# Point mutations in a minibinder against an aphid DUF4806 protein

The target is a DUF4806 domain-containing protein from Aphidinae.

Target sequence: MVNDIQNRTSTQVDDSWAHEVDYFVSSWPISDQDGLNDMENKIKSDFNFRKQVVSELARIGGKSLPNMIYKILKKVFDDSILLEFTYYGLRNKDNFSLLAINKVIIEAVLKSKFKNHSNDEIITAISKWLTGAKGRISKK

Starting minibinder: MKKLTKKEYKKKAKFYYIIVKQEYAEDGLSDAKIKEAAKEIAKRTGGSEKQEKLMLKVFKEMRKENQ

A model of the two together, with the target as the first chain:
């Protein structure tokens, strides 16, 4: 009879992390300001959650740098909320570059197979997706 | 680092022009719009008045080259 077997269960920590990330991912795409604020607040207040989102987005990958970025942005945001943004806030719009999720997306791309690309290349693709939101909606 | 050289800032200004052109693609880029864009980007990126004027000069040159 052996009682020295490690009493090791990591289920509570794993369940906690999986549950919180799954909750936010299941609420994507973000379609209104309340959902955006919830995500922003969670990323800013919970470093471990932020790390998990970076890892989740990095695994998305893509055929090319823009393709990966567009897949990420399509997964995270409904086009209706993106209408409120330009990357630097030009044309009296909200400034996407200040969002915590923007920094998370850039970090995720730089942890992928596209890590040899510049921030400027990543920003160019993000900005293009933002400015395309109106056209994508009108094509429905 | 604190500051980019004039040469480095001109390269950054060319990048900013790419973004400006994308954001104004449906509206077009009038003189008034590129002046406003240079002002707003300099403000949002912490640029000096000298950098704003250099950026605007670069924007005008790039718009002319693309016509």
């Amino acid at each position: 009879m052996v009682n020295d077997i490690q009493n090791r269960t990591s289920t509570q920590v794993d369940d906690s992390w999986a549950h919180e990330v799954d909750y936010f991912v299941s609420s994507w795409p973000i379609s209104d300001q309340d959902g955006l604020n919830d995500m922003e607040n969670k990323i800013k207040s919970d470093f471990n959650f932020r790390k998990q989102v970076v890892s989740e987005l990095a695994r998305i990958g893509g055929k090319s740098l823009p393709n990966m970025i567009y897949k990420i942005l399509k997964k995270v945001f409904d086009d209706s909320i993106l209408l409120e943004f330009t990357y630097y806030g030009l044309r009296n719009k909200d400034n996407f570059s200040l969002l915590a999720i923007n920094k998370v997306i850039i970090e995720a791309v730089l942890k992928s197979k596209f890590k040899n690309h510049s921030n400027d290349e990543i920003i160019t693709a993000i900005s293009k997706w933002l400015t395309g939101a109106k056209g994508r909606i009108s094509k429905k | 680092m604190k500051k980019l050289t004039k040469k480095e800032y001109k390269k950054k200004a060319k990048f900013y022009y790419i973004i400006v052109k994308q954001e104004y693609a449906e509206d077009g880029l009038s003189d008034a719009k590129i002046k406003e864009a240079a002002k707003e980007i300099a403000k949002r990126t912490g640029g000096s008045e000298k950098q704003e004027k250099l950026m605007l000069k670069v924007f005008k040159e790039m718009r002319k080259e693309n016509q």

Every structure and binding outcome here is predicted from models of the binder with its target, and none has been measured.

## Ile19→Phe

Ile19, in the binder's first helix, rests against the target's loop residue Tyr88 and its helix residues Ile123, Thr124 and Ser127. With phenylalanine here, the design is predicted to bind more weakly.

The ring keeps those neighbors and also reaches the target's Tyr87, so lost contacts don't explain the result. A large, flat side chain may fit between loop and helix less comfortably than isoleucine. The starting sequence remains the working design.

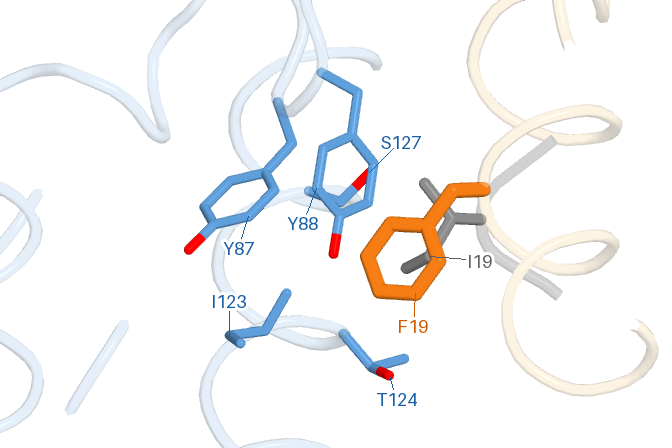
Ile19→Phe, with the old side chain in gray, the new one in orange, and the target's Tyr87, Tyr88, Ile123, Thr124 and Ser127 in blue. The close-ups each come from a single predicted structure, whose polar contacts are dashed; the description keeps to bonds found in a majority of the models.

## Ala25→Leu

Farther along the binder's first helix, Ala25 has no consistent contact with the target. Mutating it to leucine is expected to leave affinity about the same.

Leucine finds no lasting partner either, so its extra hydrophobic surface probably goes unused. Ala25 stays.

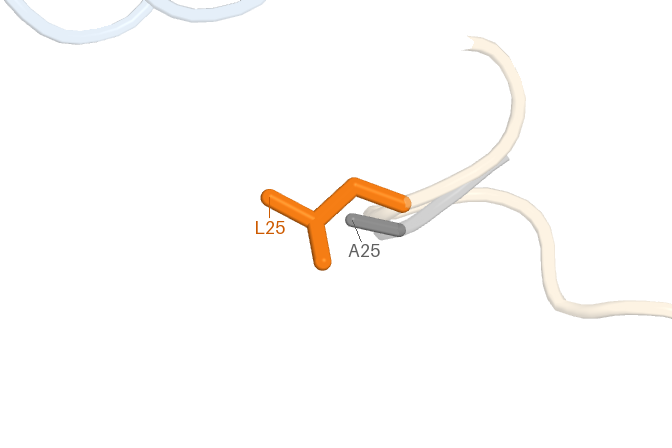
Ala25→Leu, with no target residue near enough to be shown.

## Ile19→Ser

This design puts a small, polar serine in place of the binder's Ile19, amid the target's Tyr88, Ile123, Thr124 and Ser127. It is expected to be a much weaker binder.

Serine still touches Tyr88 and forms a hydrogen bond with Ser127, but lets go of Ile123 and Thr124. Nearby contacts shift too: the binder's Ile18 picks up target Thr124, while its Phe15 loses target Ile123 and its Gln22 loses a hydrogen bond to target Ser127. The new interactions apparently cannot make up for the missing hydrophobic bulk, and the mutation is dropped.

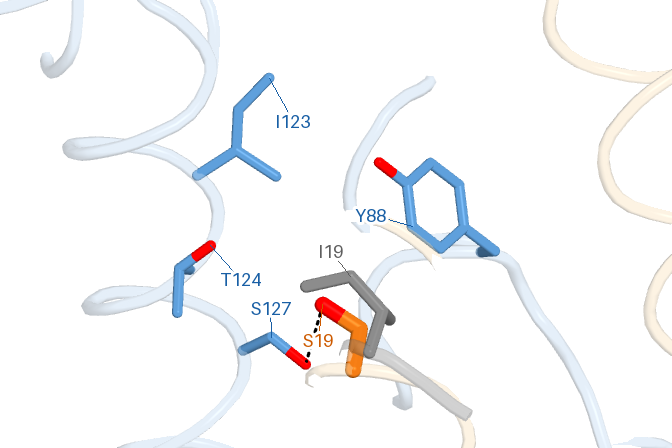
Ile19→Ser beside the target's Tyr88, Ile123, Thr124 and Ser127.

## Tyr24→Glu

Tyr24, in the binder's first helix, lies against Leu90 and Arg91 of the target's loop. Replacing it with glutamate is predicted to impair binding.

Glutamate keeps contact with Arg91 but loses Leu90. The salt bridges from binder Glu26 to target Lys134 and from binder Asp27 to target Arg91 also disappear, as does the hydrogen bond from binder Glu23 to target Thr86. Although an acid looks like a natural partner for arginine, covering the loop with a broad ring seems to matter more. Tyr24 is retained.

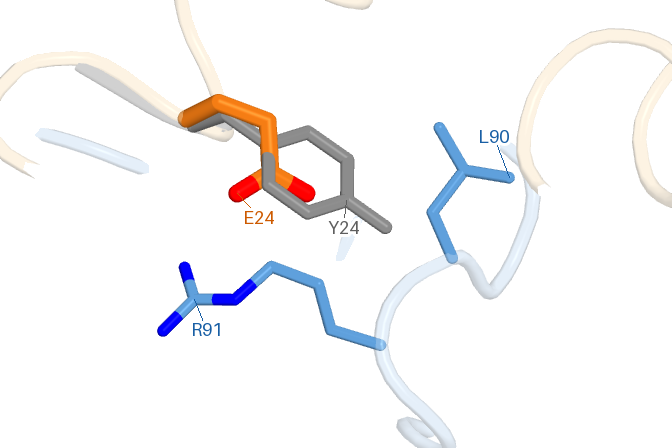
Tyr24→Glu with the target's Leu90 and Arg91.

## Ala37→Ser

In the binder's second helix, Ala37 only grazes the target's Leu90. A serine here is predicted to bind about as tightly.

Its contact with Leu90 is just as marginal, which suggests that a hydroxyl at this edge of the interface has little to gain or disturb. The working design keeps alanine.

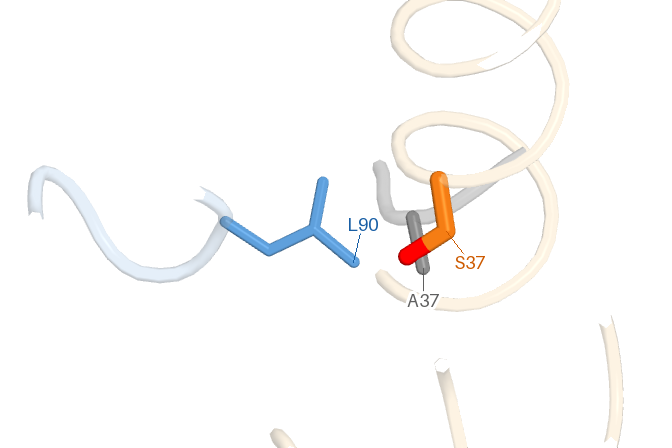
Ala37→Ser near the target's Leu90.

## Tyr24→Thr

Here threonine replaces the binder's Tyr24, whose ring leans on the target's Leu90 and Arg91. The mutation is expected to reduce affinity.

Threonine loses Leu90 and only brushes Arg91. Like glutamate, it fails to cover the leucine, which points to tyrosine's reach and nonpolar surface as the useful features. Tyrosine stays in place.

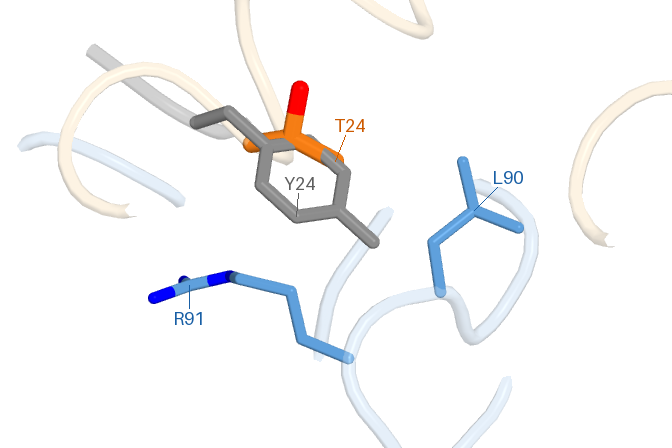
Tyr24→Thr alongside the target's Leu90 and Arg91.

## Ile19→Asp

Aspartate brings a negative charge to binder position 19, where isoleucine meets the target's Tyr88, Ile123, Thr124 and Ser127. This design is predicted to bind far more weakly.

The modeled complex is too uncertain for its contacts to be read. A plausible cause is the cost of stripping water from a carboxylate in a partly hydrophobic site. Ile19 is kept, having fared better than aromatic, small polar and charged replacements.

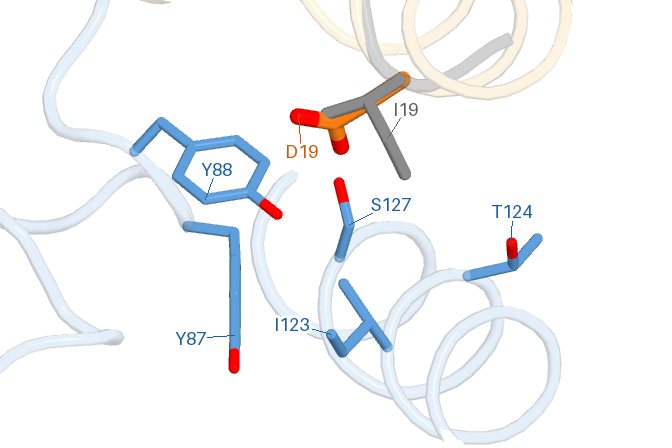
Ile19→Asp, superimposed on the working design's pose, with the target's Tyr87, Tyr88, Ile123, Thr124 and Ser127.

## Phe15→Lys

Phe15, in the binder's first helix, sits against Asp120 and Ile123 on the target's helix. Swapping it for lysine is expected to reduce affinity sharply.

Lysine stays against Asp120 and forms a salt bridge with it, but no longer touches Ile123. The charge pair is probably poor compensation for the ring's hydrophobic contact, especially as the binder's Lys12 already pairs with that aspartate. The mutation is not carried forward.

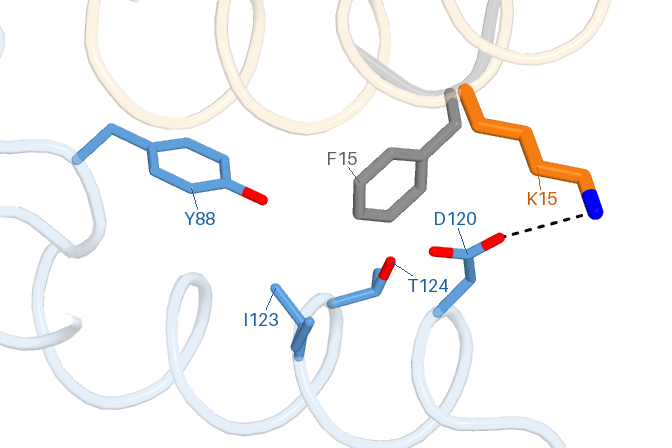
Phe15→Lys among the target's Tyr88, Asp120, Ile123 and Thr124.

## Gln22→Gly

From the binder's first helix, Gln22 makes hydrogen bonds to the target's Ser127 and the backbone of its Thr124. Glycine removes the side chain altogether. Predicted binding is about unchanged.

Gly22 has only a glancing contact with target Thr131. Binder Ile19 also loses target Ile123, and binder Glu23 loses its hydrogen bond to target Thr86. These losses don't explain a neutral result, though exposed hydrogen bonds may be worth little when water can replace them. The working design retains Gln22.

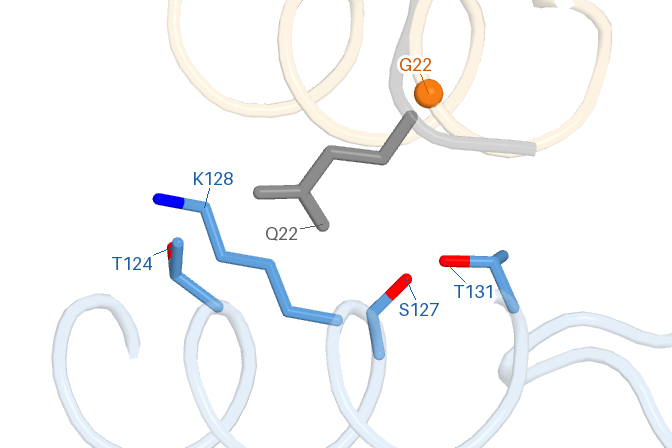
Gln22→Gly with the target's Thr124, Ser127, Lys128 and Thr131.

## Tyr16→Phe

The binder's Tyr16, also in the first helix, contacts the target's Tyr88. Phenylalanine preserves the ring and removes its hydroxyl. The result is expected to be a stronger binder.

Phe16 still meets Tyr88, while binder Glu23 loses its hydrogen bond to target Thr86 and binder Asp27 its salt bridge to target Arg91. The contacts offer no clear reason for the gain, but a ring without a hydroxyl may be easier to bury. Tyr16→Phe becomes part of the working design.

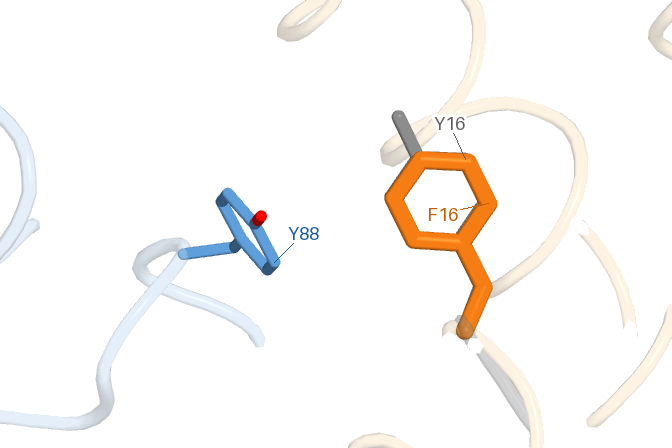
Tyr16→Phe next to the target's Tyr88.

## Ala25→Lys

With Phe16 in place, lysine replaces the binder's Ala25, which has no regular partner on the target. The design is neither superior nor inferior by the score.

Like leucine before it, lysine forms no persistent contact, so this position probably lies outside the interface. Alanine remains.

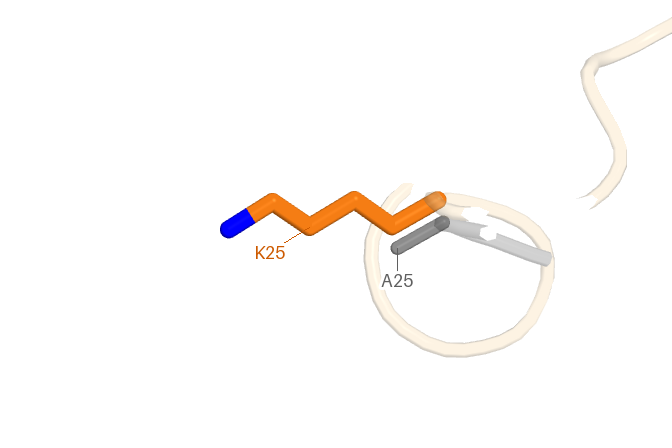
Ala25→Lys, with no target residue close enough to draw.

## Glu40→Tyr

Glu40, in the binder's second helix, makes only light contact with the target's Leu90 in the working design. A tyrosine here is predicted to impair binding.

Tyr40 settles against Leu90 and forms a hydrogen bond to the backbone of target Tyr88. However, the binder's Arg44 loses its own bond to that backbone, and the binder's Thr45 loses contact with Tyr88. The bulky ring seems to gain its place at its neighbors' expense, and the mutation is set aside.

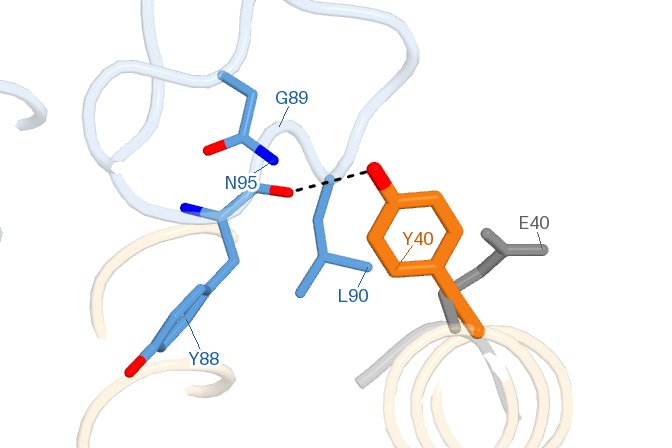
Glu40→Tyr with the target's Tyr88, Gly89, Leu90 and Asn95.

## Glu23→Gln

Glu23, in the binder's first helix, touches the target's Thr86 and Leu90, and its backbone forms a hydrogen bond with target Arg91. Glutamine has a similar shape but no charge. The mutation is expected to have little effect on affinity.

Gln23 keeps the same contacts. Elsewhere, binder Asp27 regains its salt bridge with target Arg91, and binder Ile41 reaches target Tyr88. The charge appears dispensable, at least on a side chain of this length. The working design is unchanged.

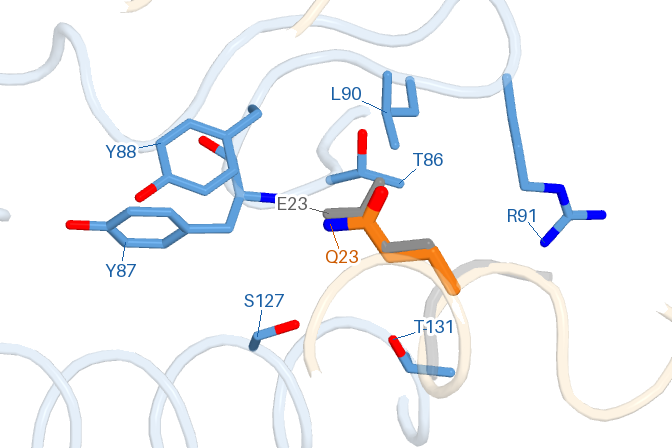
Glu23→Gln amid target residues including Thr86, Leu90 and Arg91.

## Phe15→Leu

Leucine offers a smaller hydrophobic side chain in place of the binder's Phe15, which contacts the target's Asp120 and Ile123. This design is expected to be a far weaker binder.

Leucine touches Asp120 but loses Ile123, just as lysine does. Hydrophobicity alone therefore seems insufficient, and the position probably needs the reach or flat face of the ring. Phe15 stays.

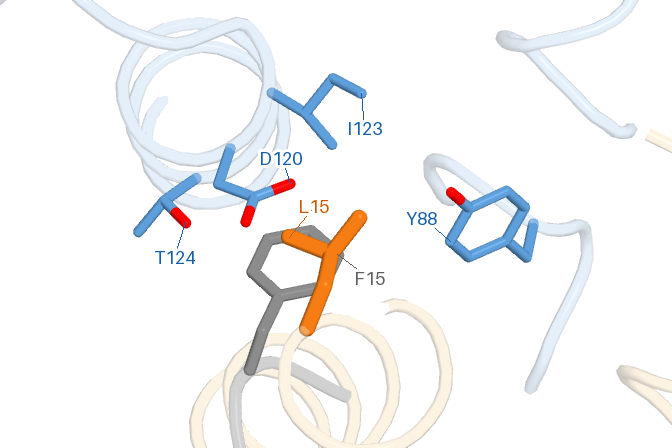
Phe15→Leu beside the target's Tyr88, Asp120, Ile123 and Thr124.

## Arg44→Lys

Arg44, in the binder's second helix, makes hydrogen bonds to the backbone of the target's Tyr88 and Gly89 and also rests against Gly89. With lysine instead, the design is predicted to bind more tightly.

Lys44 keeps those hydrogen bonds without the close packing against Gly89, and binder Ile41 gains contact with target Tyr88. The slimmer cation may satisfy the backbone carbonyls while leaving its neighbors more room to fit the loop. Lys44 joins Phe16 in the working design.

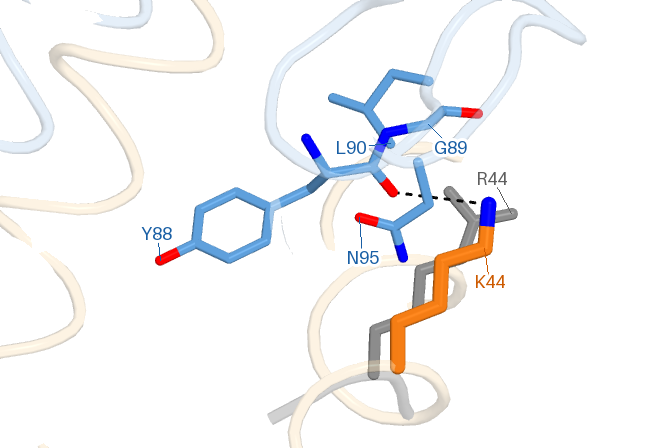
Arg44→Lys with the target's Tyr88, Gly89, Leu90 and Asn95.

## Glu23→Asp

The binder's Glu23 now touches the target's Thr86, Leu90 and Thr131. It also makes hydrogen bonds to the backbone of target Tyr87 and, through its own backbone, to target Arg91. Shortening it to aspartate is expected to enhance affinity.

Asp23 retains only the Thr86 contact and the backbone bond to Arg91, so the contacts don't account for the improvement. Since glutamine made little difference in an earlier design, length may matter more than charge, perhaps because a shorter side chain fits with less strain. The mutation is kept.

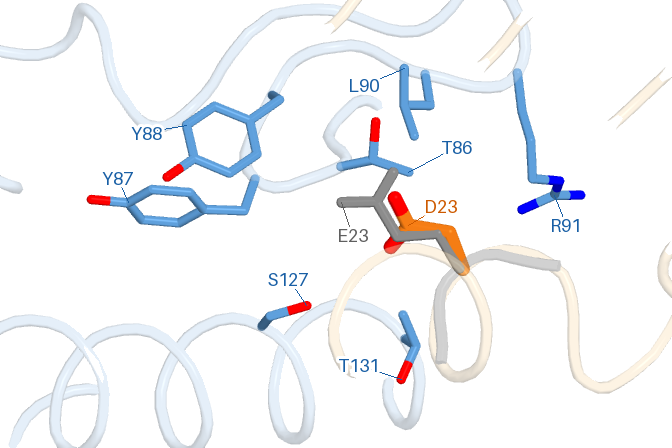
Glu23→Asp among target residues including Thr86, Tyr87, Leu90, Arg91 and Thr131.

## The design with Tyr16→Phe, Glu23→Asp and Arg44→Lys

The best design overall combines these three conservative mutations. It is predicted to bind far more tightly than the starting minibinder, and its interface is modeled with confidence.

Final sequence: MKKLTKKEYKKKAKFFYIIVKQDYAEDGLSDAKIKEAAKEIAKKTGGSEKQEKLMLKVFKEMRKENQ

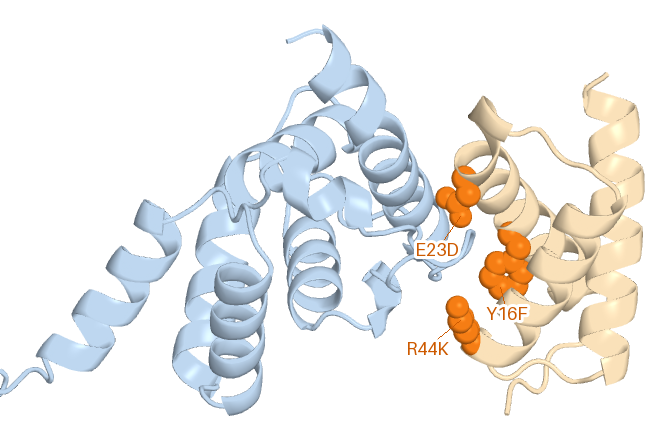
The whole final complex, with the target in pale blue, the binder in pale orange, and the binder's Phe16, Asp23 and Lys44 side chains as orange spheres.

## What this target wants from a binder

The predictions favor a hydrophobic center against the target's Tyr88 and Ile123, built from the binder's Phe15, Phe16 and Ile19. Position 15 does best with its aromatic ring, position 16 with phenylalanine over tyrosine, and position 19 with a medium-sized, branched nonpolar side chain. The binder's Tyr24 adds a broad ring over the target's Leu90 and Arg91.

Around that center, the models prefer a short aspartate at binder position 23 and a lysine at 44, which in the final complex bonds to the backbone of target Gly89. Salt bridges from binder Lys12 to target Asp120 and from binder Glu26 to target Lys134 flank the site, though neither binder residue was mutated. Binder positions 22, 25 and 37 tolerate the mutations tried, with no predicted benefit.

The predictions argue against polar, charged or oversized residues at binder position 19, against removing the rings at 15 or 24, and against tyrosine at 40. In these models, a new hydrogen bond or salt bridge does not repay the loss of well-fitted hydrophobic contact.